The target was ribonuclease P protein component 4 from an archaeon of the TACK group, a subunit of the enzyme that trims precursor tRNAs. Its binding site lay mainly on a group of β-strands and adjoining loops, where hydrophobic side chains sat among lysines and arginines. The binder was a nanobody, numbered here sequentially along its chain. All structures and binding effects were predicted from computer-generated interfaces, and none was measured.

Target sequence: MRELARERIDILFNMAVKVYPHNKELARRYVFLAFKIAMRARIRIPRRWRWRYCKKCFSPMIPGVNALVRIKPKGESYIVIHCLDCGNIYRIPLKRRDRGR

Starting nanobody: QVQLVESGGGLVQAGGSLRLSCAASGFTVEDNDNWWYRQAPGKEREWVAAIEGGRGRTWYADSVKGRFTISRDNAKNTVYLQMNSLKPEDTAVYYCNVFDTKGDSDNDEYWGQGTQVTVSA

A model of the two together, with the target as the first chain:
């Protein structure tokens, strides 16, 4: 049950990335459908897809295509990701800090 | 010390054009990603355009694509926003922004003071 859902989520994210250059709207629908599958199966999106999509506009974030990815090397280094479809910004710590640290 | 100073705003009739400038000091525009944002009264600030450091690839919000062009002049250390076919919906304060990820500063984001653009019907 949950393993099938994870397989479908992986397929949808891969399809979203493939279709994005040809049809942005379809790519977003694939990402959104992956979210609906995760909700119905009561699982979280697999960690391998974390930060690979925009939570604001549901575009797949593809570095160099529709996302800019940079590293800020101050103290506790972090990654900055800009979604170039809607302008949203994500700052992701590089250290192995769990949530809540 | 990073400074960004916008200029070129003003009042223009619909269908007209303006060119905004963002003069930079304390960093090199060619080496960094540069951005234009705008904020209309009562609205959240929204992204408009970006130019990548190095190669200088550009991206635009759907609302301005085909009408606005971001560019830079590396000799003058200045970023531009050419705004054509202006509409009343483009009325906003326009801000330039840089993400400085190469410096040792705690700050990774710098903003100009903004320049007002008003488009009359």
């Amino acid at each position: 049950m949950r393993e099938l859902a994870r397989e479908r989520i992986d397929i949808l994210f891969n399809m979203a990335v493939k279709v994005y250059p040809h049809n942005k709207e379809l790519a977003r629908r694939y990402v959104f459908l992956a979210f609906k599958i995760a909700m119905r199966a009561r699982i979280r999106i697999p960690r391998r897809w974390r930060w690979r999509y925009c939570k604001k506009c549901f575009s797949p974030m593809i570095p160099g295509v529709n996302a800019l990815v940079r590293i800020k090397p101050k103290g506790e280094s972090y990654i900055v990701i800009h979604c170039l479809d809607c302008g949203n910004i994500y700052r992701i710590p590089l250290k192995r800090r769990d949530r809540g640290r | 010390q990073v400074q960004l100073v916008e200029s070129g705003g003003g009042l223009v009739q619909a269908g007209g054009s303006l060119r905004l400038s963002c003069a930079a000091s304390g960093f090199t525009v060619e080496d960094n990603d540069n951005w234009w944002y705008r904020q209309a009264p009562g609205k959240e600030r929204e992204w408009v355009a970006a130019i990548e450091g190095g190669r200088g690839r550009t991206w635009y919000a759907d609302s301005v694509k085909g009408r606005f062009t971001i560019s830079r002049d590396n000799a003058k250390n200045t970023v531009y926003l050419q705004m054509n076919s202006l509409k009343p919906e483009d009325t906003a304060v326009y801000y330039c922004n840089v993400f400085d990820t190469k410096g040792d500063s705690d700050n990774d984001e710098y903003w100009g003071q903004g320049t007002q653009v008003t488009v009359s019907a």

In the starting design, the first incumbent, nanobody residues Asp33, Trp35, Glu52 and Trp59 surrounded target Leu68, while framework Trp47 rested on target Leu84 and Gly87. CDR3 ran alongside target Lys72 and reached Arg91.

The first variant combined F99W, D108N and E109V in CDR3 and was predicted to bind far more weakly. Phe99 had covered target Val80, His82, Ile89 and Arg91, while Asp108 and Glu109 formed salt bridges with Arg91. The variant could not be placed reliably, and either the larger ring or the lost charges could have been responsible.

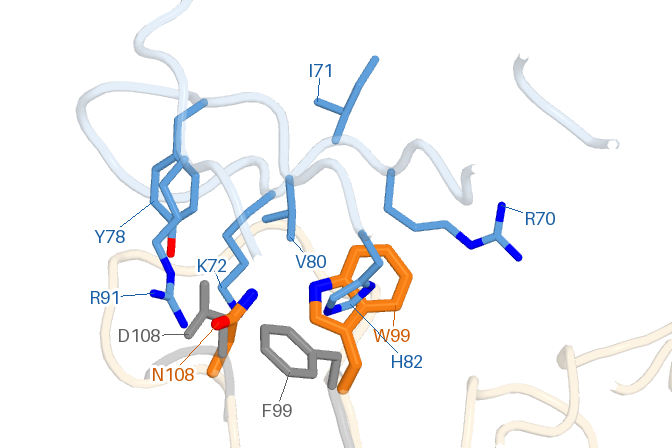
F99W and D108N laid onto the incumbent's pose near target Tyr78, Val80, His82 and Arg91, with old side chains gray, new ones orange and target residues blue. These views use one predicted model apiece and draw its polar contacts as dashes; only those that persist from model to model count as bonds in the text.

With G103W alone, predicted binding was greatly reduced. The backbone of Gly103 had hydrogen-bonded to target Lys72, and no dependable pose remained. A bulky indole may have been incompatible with this part of the loop.

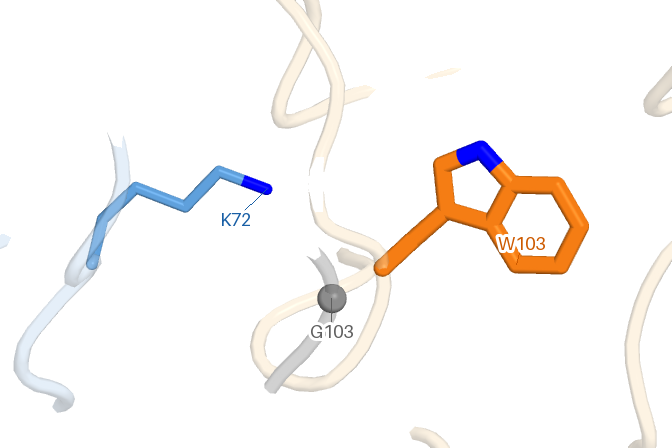
G103W beside target Lys72.

N107Y, also in CDR3, sharply reduced predicted binding. Asn107 had only grazed target Lys72, so its contacts did not explain why the variant's placement became uncertain.

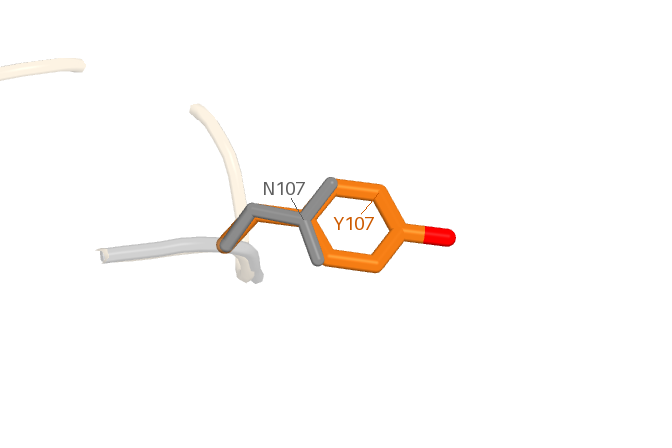
N107Y, with no target residue close enough to be drawn.

A variant carrying D33Y, F99D and D100E was predicted to bind much more weakly. It removed the charge with which CDR1 Asp33 paired with target Arg70, put a carboxylate on the hydrophobic patch beneath Phe99, and lengthened a residue whose backbone bonded to target Lys72. No convincing complex emerged to separate these effects.

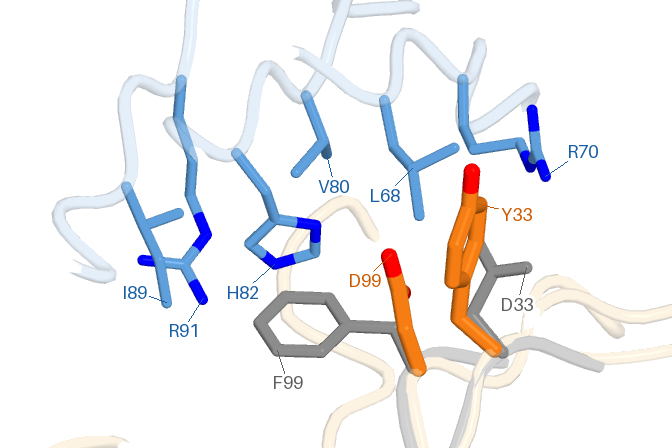
F99D and D33Y laid onto the incumbent's pose near target Leu68, Arg70, Val80 and Ile89.

S105V led to a large fall in predicted binding. Ser105 had made a backbone hydrogen bond to target Lys72. Valine could in principle do the same, so the loss of a settled pose suggested that the side chain influenced the loop's shape.

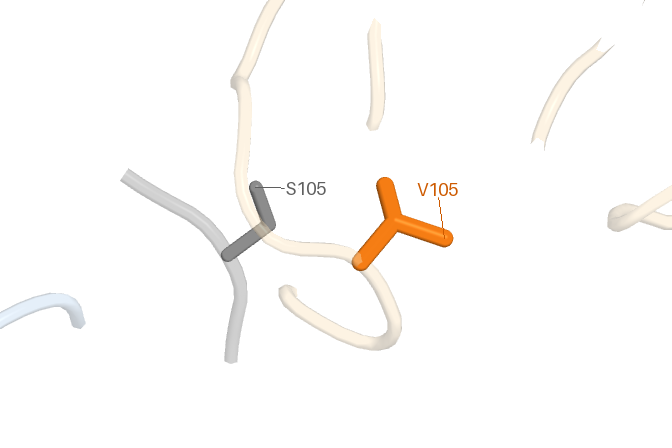
S105V laid onto the incumbent's pose, with no target residue close enough to be drawn.

Predicted binding was severely reduced by T101V. Thr101 had lain against target Arg70 and Lys72, and the variant had no well-defined position. Valine has nearly the shape of threonine, which pointed to a role for the hydroxyl, although the contacts showed no bond involving it.

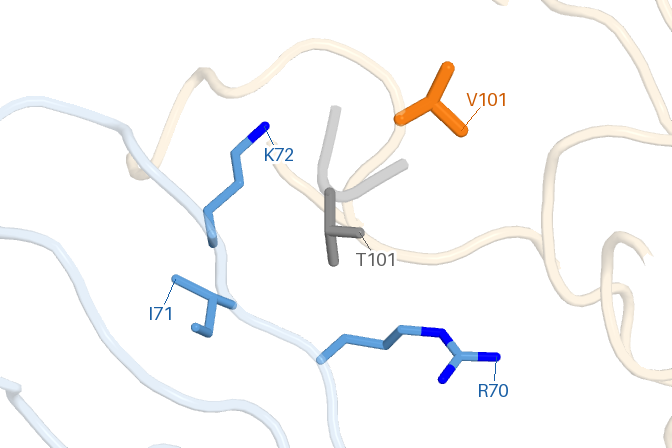
T101V laid onto the incumbent's pose beside target Arg70, Ile71 and Lys72.

Together, E52L and R57K in CDR2 and T101L in CDR3 reduced predicted binding. Leu52 still touched target Leu68 and Arg70 but could not form the salt bridge of Glu52, and Lys57 lacked the hydrogen bond of Arg57 to the backbone of target Gly64. Leu101 kept the contacts of threonine, showing that a pose could survive without that hydroxyl. However, nanobody Asp100 and Gly103 lost their backbone bonds to Lys72, and Trp59 its bond to target Val65. New salt bridges from nanobody Glu44 and Asp104 to target Lys56 and Lys74, respectively, apparently did not compensate. The starting design remained the incumbent.

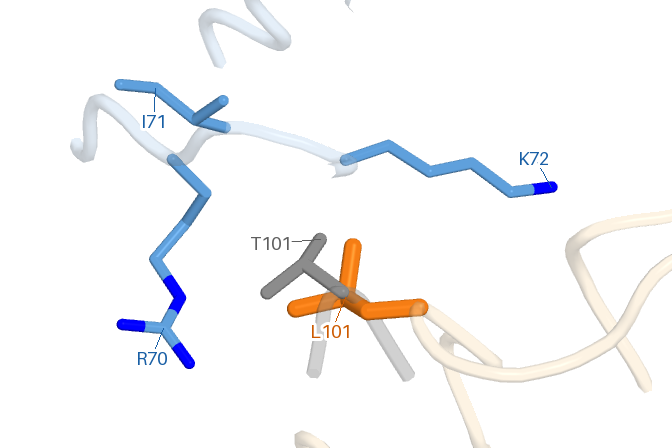
T101L beside target Arg70, Ile71 and Lys72.

The combination of T101S, G103S and N107D was predicted to bind more tightly and became the incumbent. Ser101 touched only target Arg70, Ser103 preserved the backbone bond to Lys72, and Asp107 stayed at the margin. Nanobody Asp100 gained a salt bridge with Lys72, while Ser105 lost its backbone bond to it, and Phe99 and Asp108 lost packing against target Ile89 and Tyr78, respectively. Small polar residues and added negative charge plausibly suited this basic surface, but no single substitution could be credited.

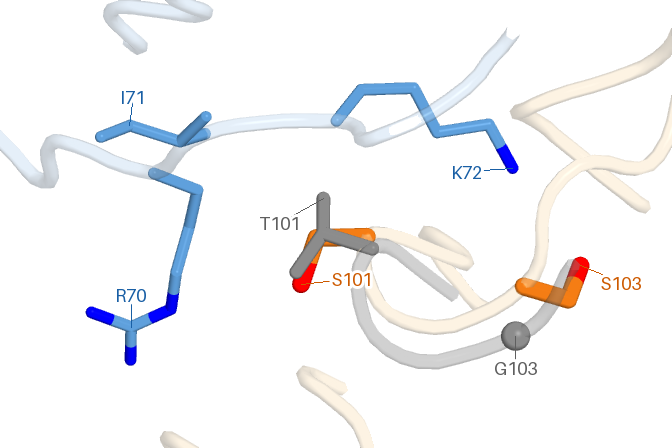
T101S and G103S beside target Arg70, Ile71 and Lys72.

F99I, made on this new incumbent, greatly reduced predicted binding. Phe99 had rested on target Val80 and His82, and isoleucine supported no reliable pose. Hydrophobicity alone therefore seemed insufficient, and the flat ring probably mattered.

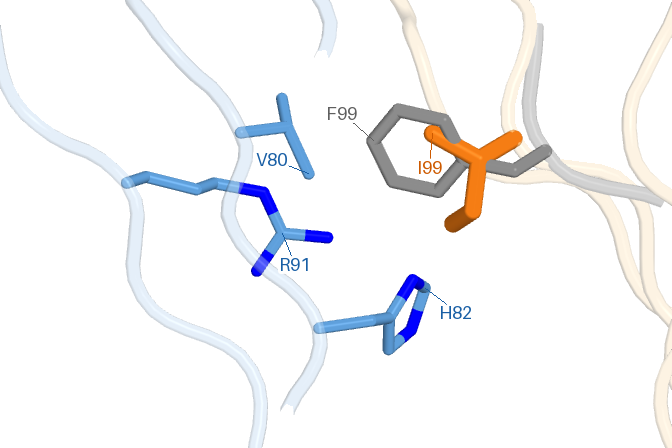
F99I near target Val80, His82 and Arg91.

With F99S, S101A and S103G, the nanobody was predicted to bind far more weakly. The substitutions stripped the ring from target Val80 and His82 and removed hydroxyls beside Arg70 and Lys72, leaving the complex ill defined. The result with isoleucine made the missing ring a likely contributor.

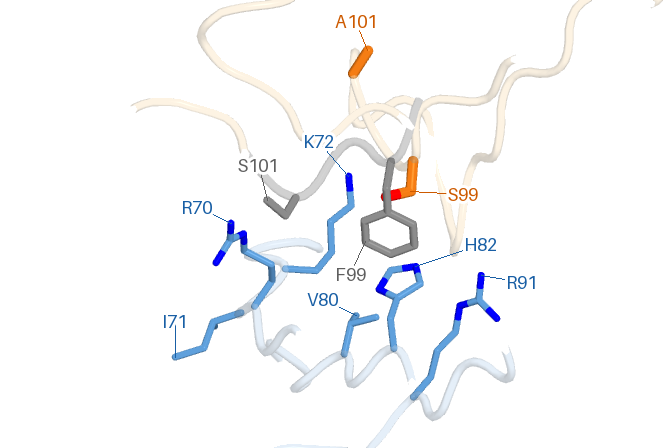
F99S and S101A laid onto the incumbent's pose near target Arg70, Lys72, Val80 and His82.

S105D produced a steep drop in predicted binding. Ser105 had only brushed target Lys72 and Lys74, and although an acid might seem suited to them, no trustworthy pose resulted. The contacts left this unexplained, but as with valine, the loop may have needed the small serine.

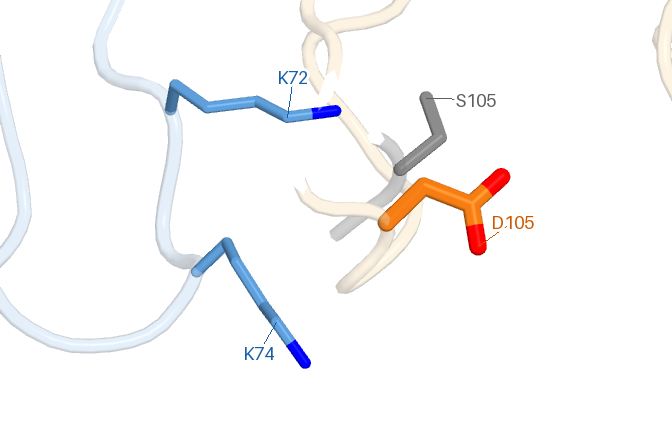
S105D near target Lys72 and Lys74.

Predicted binding was much reduced when D33T, F99L and D106S were combined. Asp33 and Asp106 had formed salt bridges with target Arg70 and Lys74, respectively, which neutral residues could not replace, and the ring at position 99 was again absent. The variant could not be positioned with any certainty.

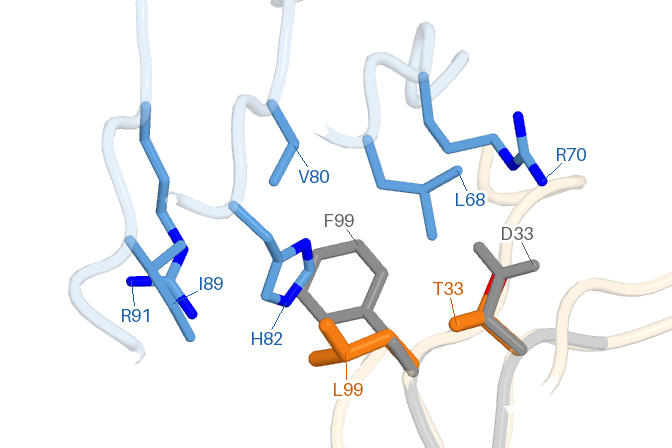
F99L and D33T laid onto the incumbent's pose near target Leu68, Arg70, Val80 and His82.

The variant bearing W59I, S101I and D108Q was predicted to bind much more weakly. Trp59 in CDR2 had covered target Leu68 and Leu84 and hydrogen-bonded to the backbone of Val65, a bond the isoleucine side chain cannot make. Ser101 had adjoined target Arg70, and Asp108 had bonded to Tyr78 and Arg91. Without a credible pose, the loss could not be apportioned.

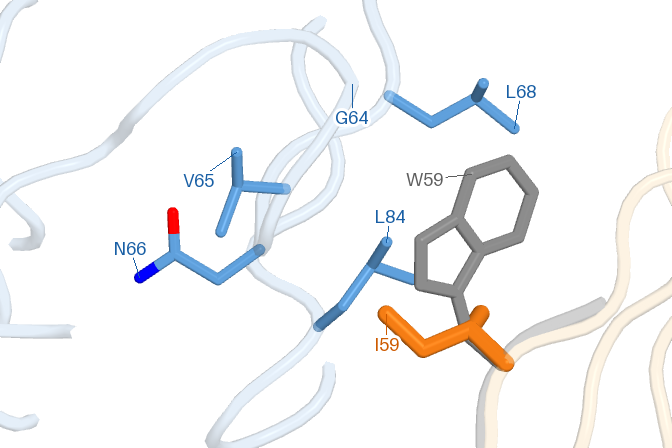
W59I laid onto the incumbent's pose near target Val65, Leu68 and Leu84.

W35S, in CDR1, improved predicted binding and was carried forward. Trp35 had pressed against target Leu68, His82 and Leu84, whereas serine scarcely reached His82. Nanobody Phe99 also lost contact with His82, but framework Tyr37 gained a hydrogen bond to the backbone of target Gly87. The indole may have crowded the interface, so that removing it let the framework settle against the target.

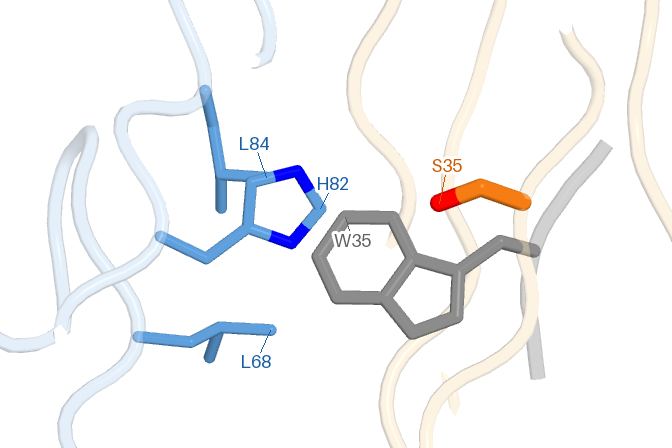
W35S near target Leu68, His82 and Leu84.

Adding S101T, S103T and D107N improved predicted binding, making this variant the incumbent. Positions 101 and 107 thereby regained their starting residues. Thr101 stayed against target Arg70, and Thr103 and Asn107 kept the backbone bonds to Lys72 that their predecessors now made. A side-chain hydrogen bond to Lys72 disappeared at position 103 and appeared at Ser105. This exchange did not clearly explain the gain, though threonine may have stiffened the loop.

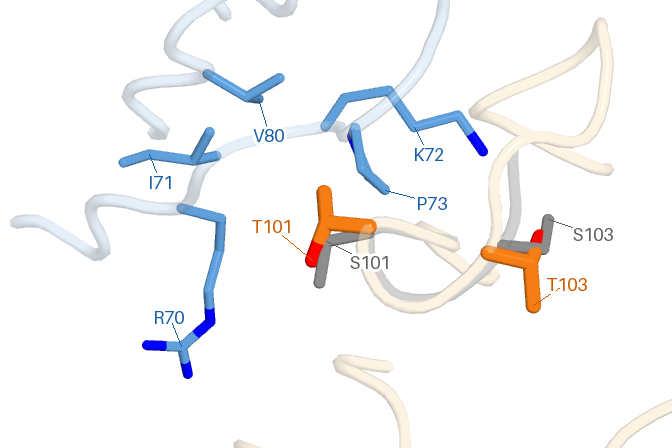
S101T and S103T near target Arg70, Lys72 and Pro73.

S35R, F99R and N107Y together greatly reduced predicted binding. Ser35 had been just within reach of target His82, Phe99 had covered Val80 and Ile89, and Asn107 had bonded through its backbone to Lys72. No reliable pose was found. The arginines brought positive charge to an already basic face, and N107Y had been harmful by itself earlier.

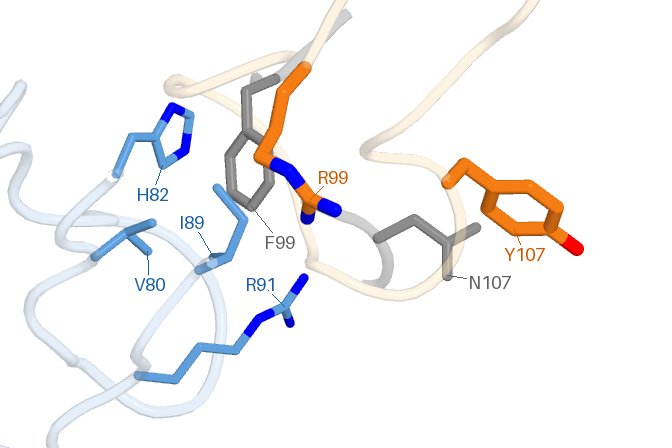
F99R and N107Y, with target Val80, His82, Ile89 and Arg91.

The best design was therefore the incumbent formed by S101T, S103T and D107N. It was predicted to bind far more tightly than the start, with a confidently modelled interface, although its only net substitutions were W35S and G103T.

Final nanobody: QVQLVESGGGLVQAGGSLRLSCAASGFTVEDNDNSWYRQAPGKEREWVAAIEGGRGRTWYADSVKGRFTISRDNAKNTVYLQMNSLKPEDTAVYYCNVFDTKTDSDNDEYWGQGTQVTVSA

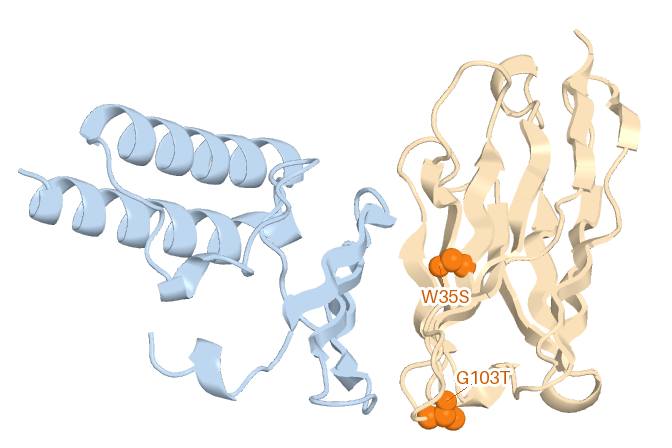
The final complex, with the target pale blue, the nanobody pale orange and the side chains that differ from the start as orange spheres.

Overall, the predictions favored a nanobody with Phe99 over target Val80 and Ile89, Trp59 over Leu68 and Leu84, and a small residue at position 35, with Trp47 and Tyr37 meeting the target loop at Gly87. CDR3 fared best with threonines at 101 and 103, serine at 105 and asparagine at 107, in a loop whose backbone bonded to target Lys72. Nanobody acids matched the surrounding charges: Asp33 with Arg70, Asp100 with Lys72, Asp106 with Lys74, and Asp108 and Glu109 with Arg91. Those acids and Trp59 were replaced only in combinations, so their individual worth remained uncertain. The predictions argued against replacing Phe99, placing bulky aromatics at 35, 103 or 107, putting valine at 101 or 105, and adding an acid at 105 merely because lysines lay nearby.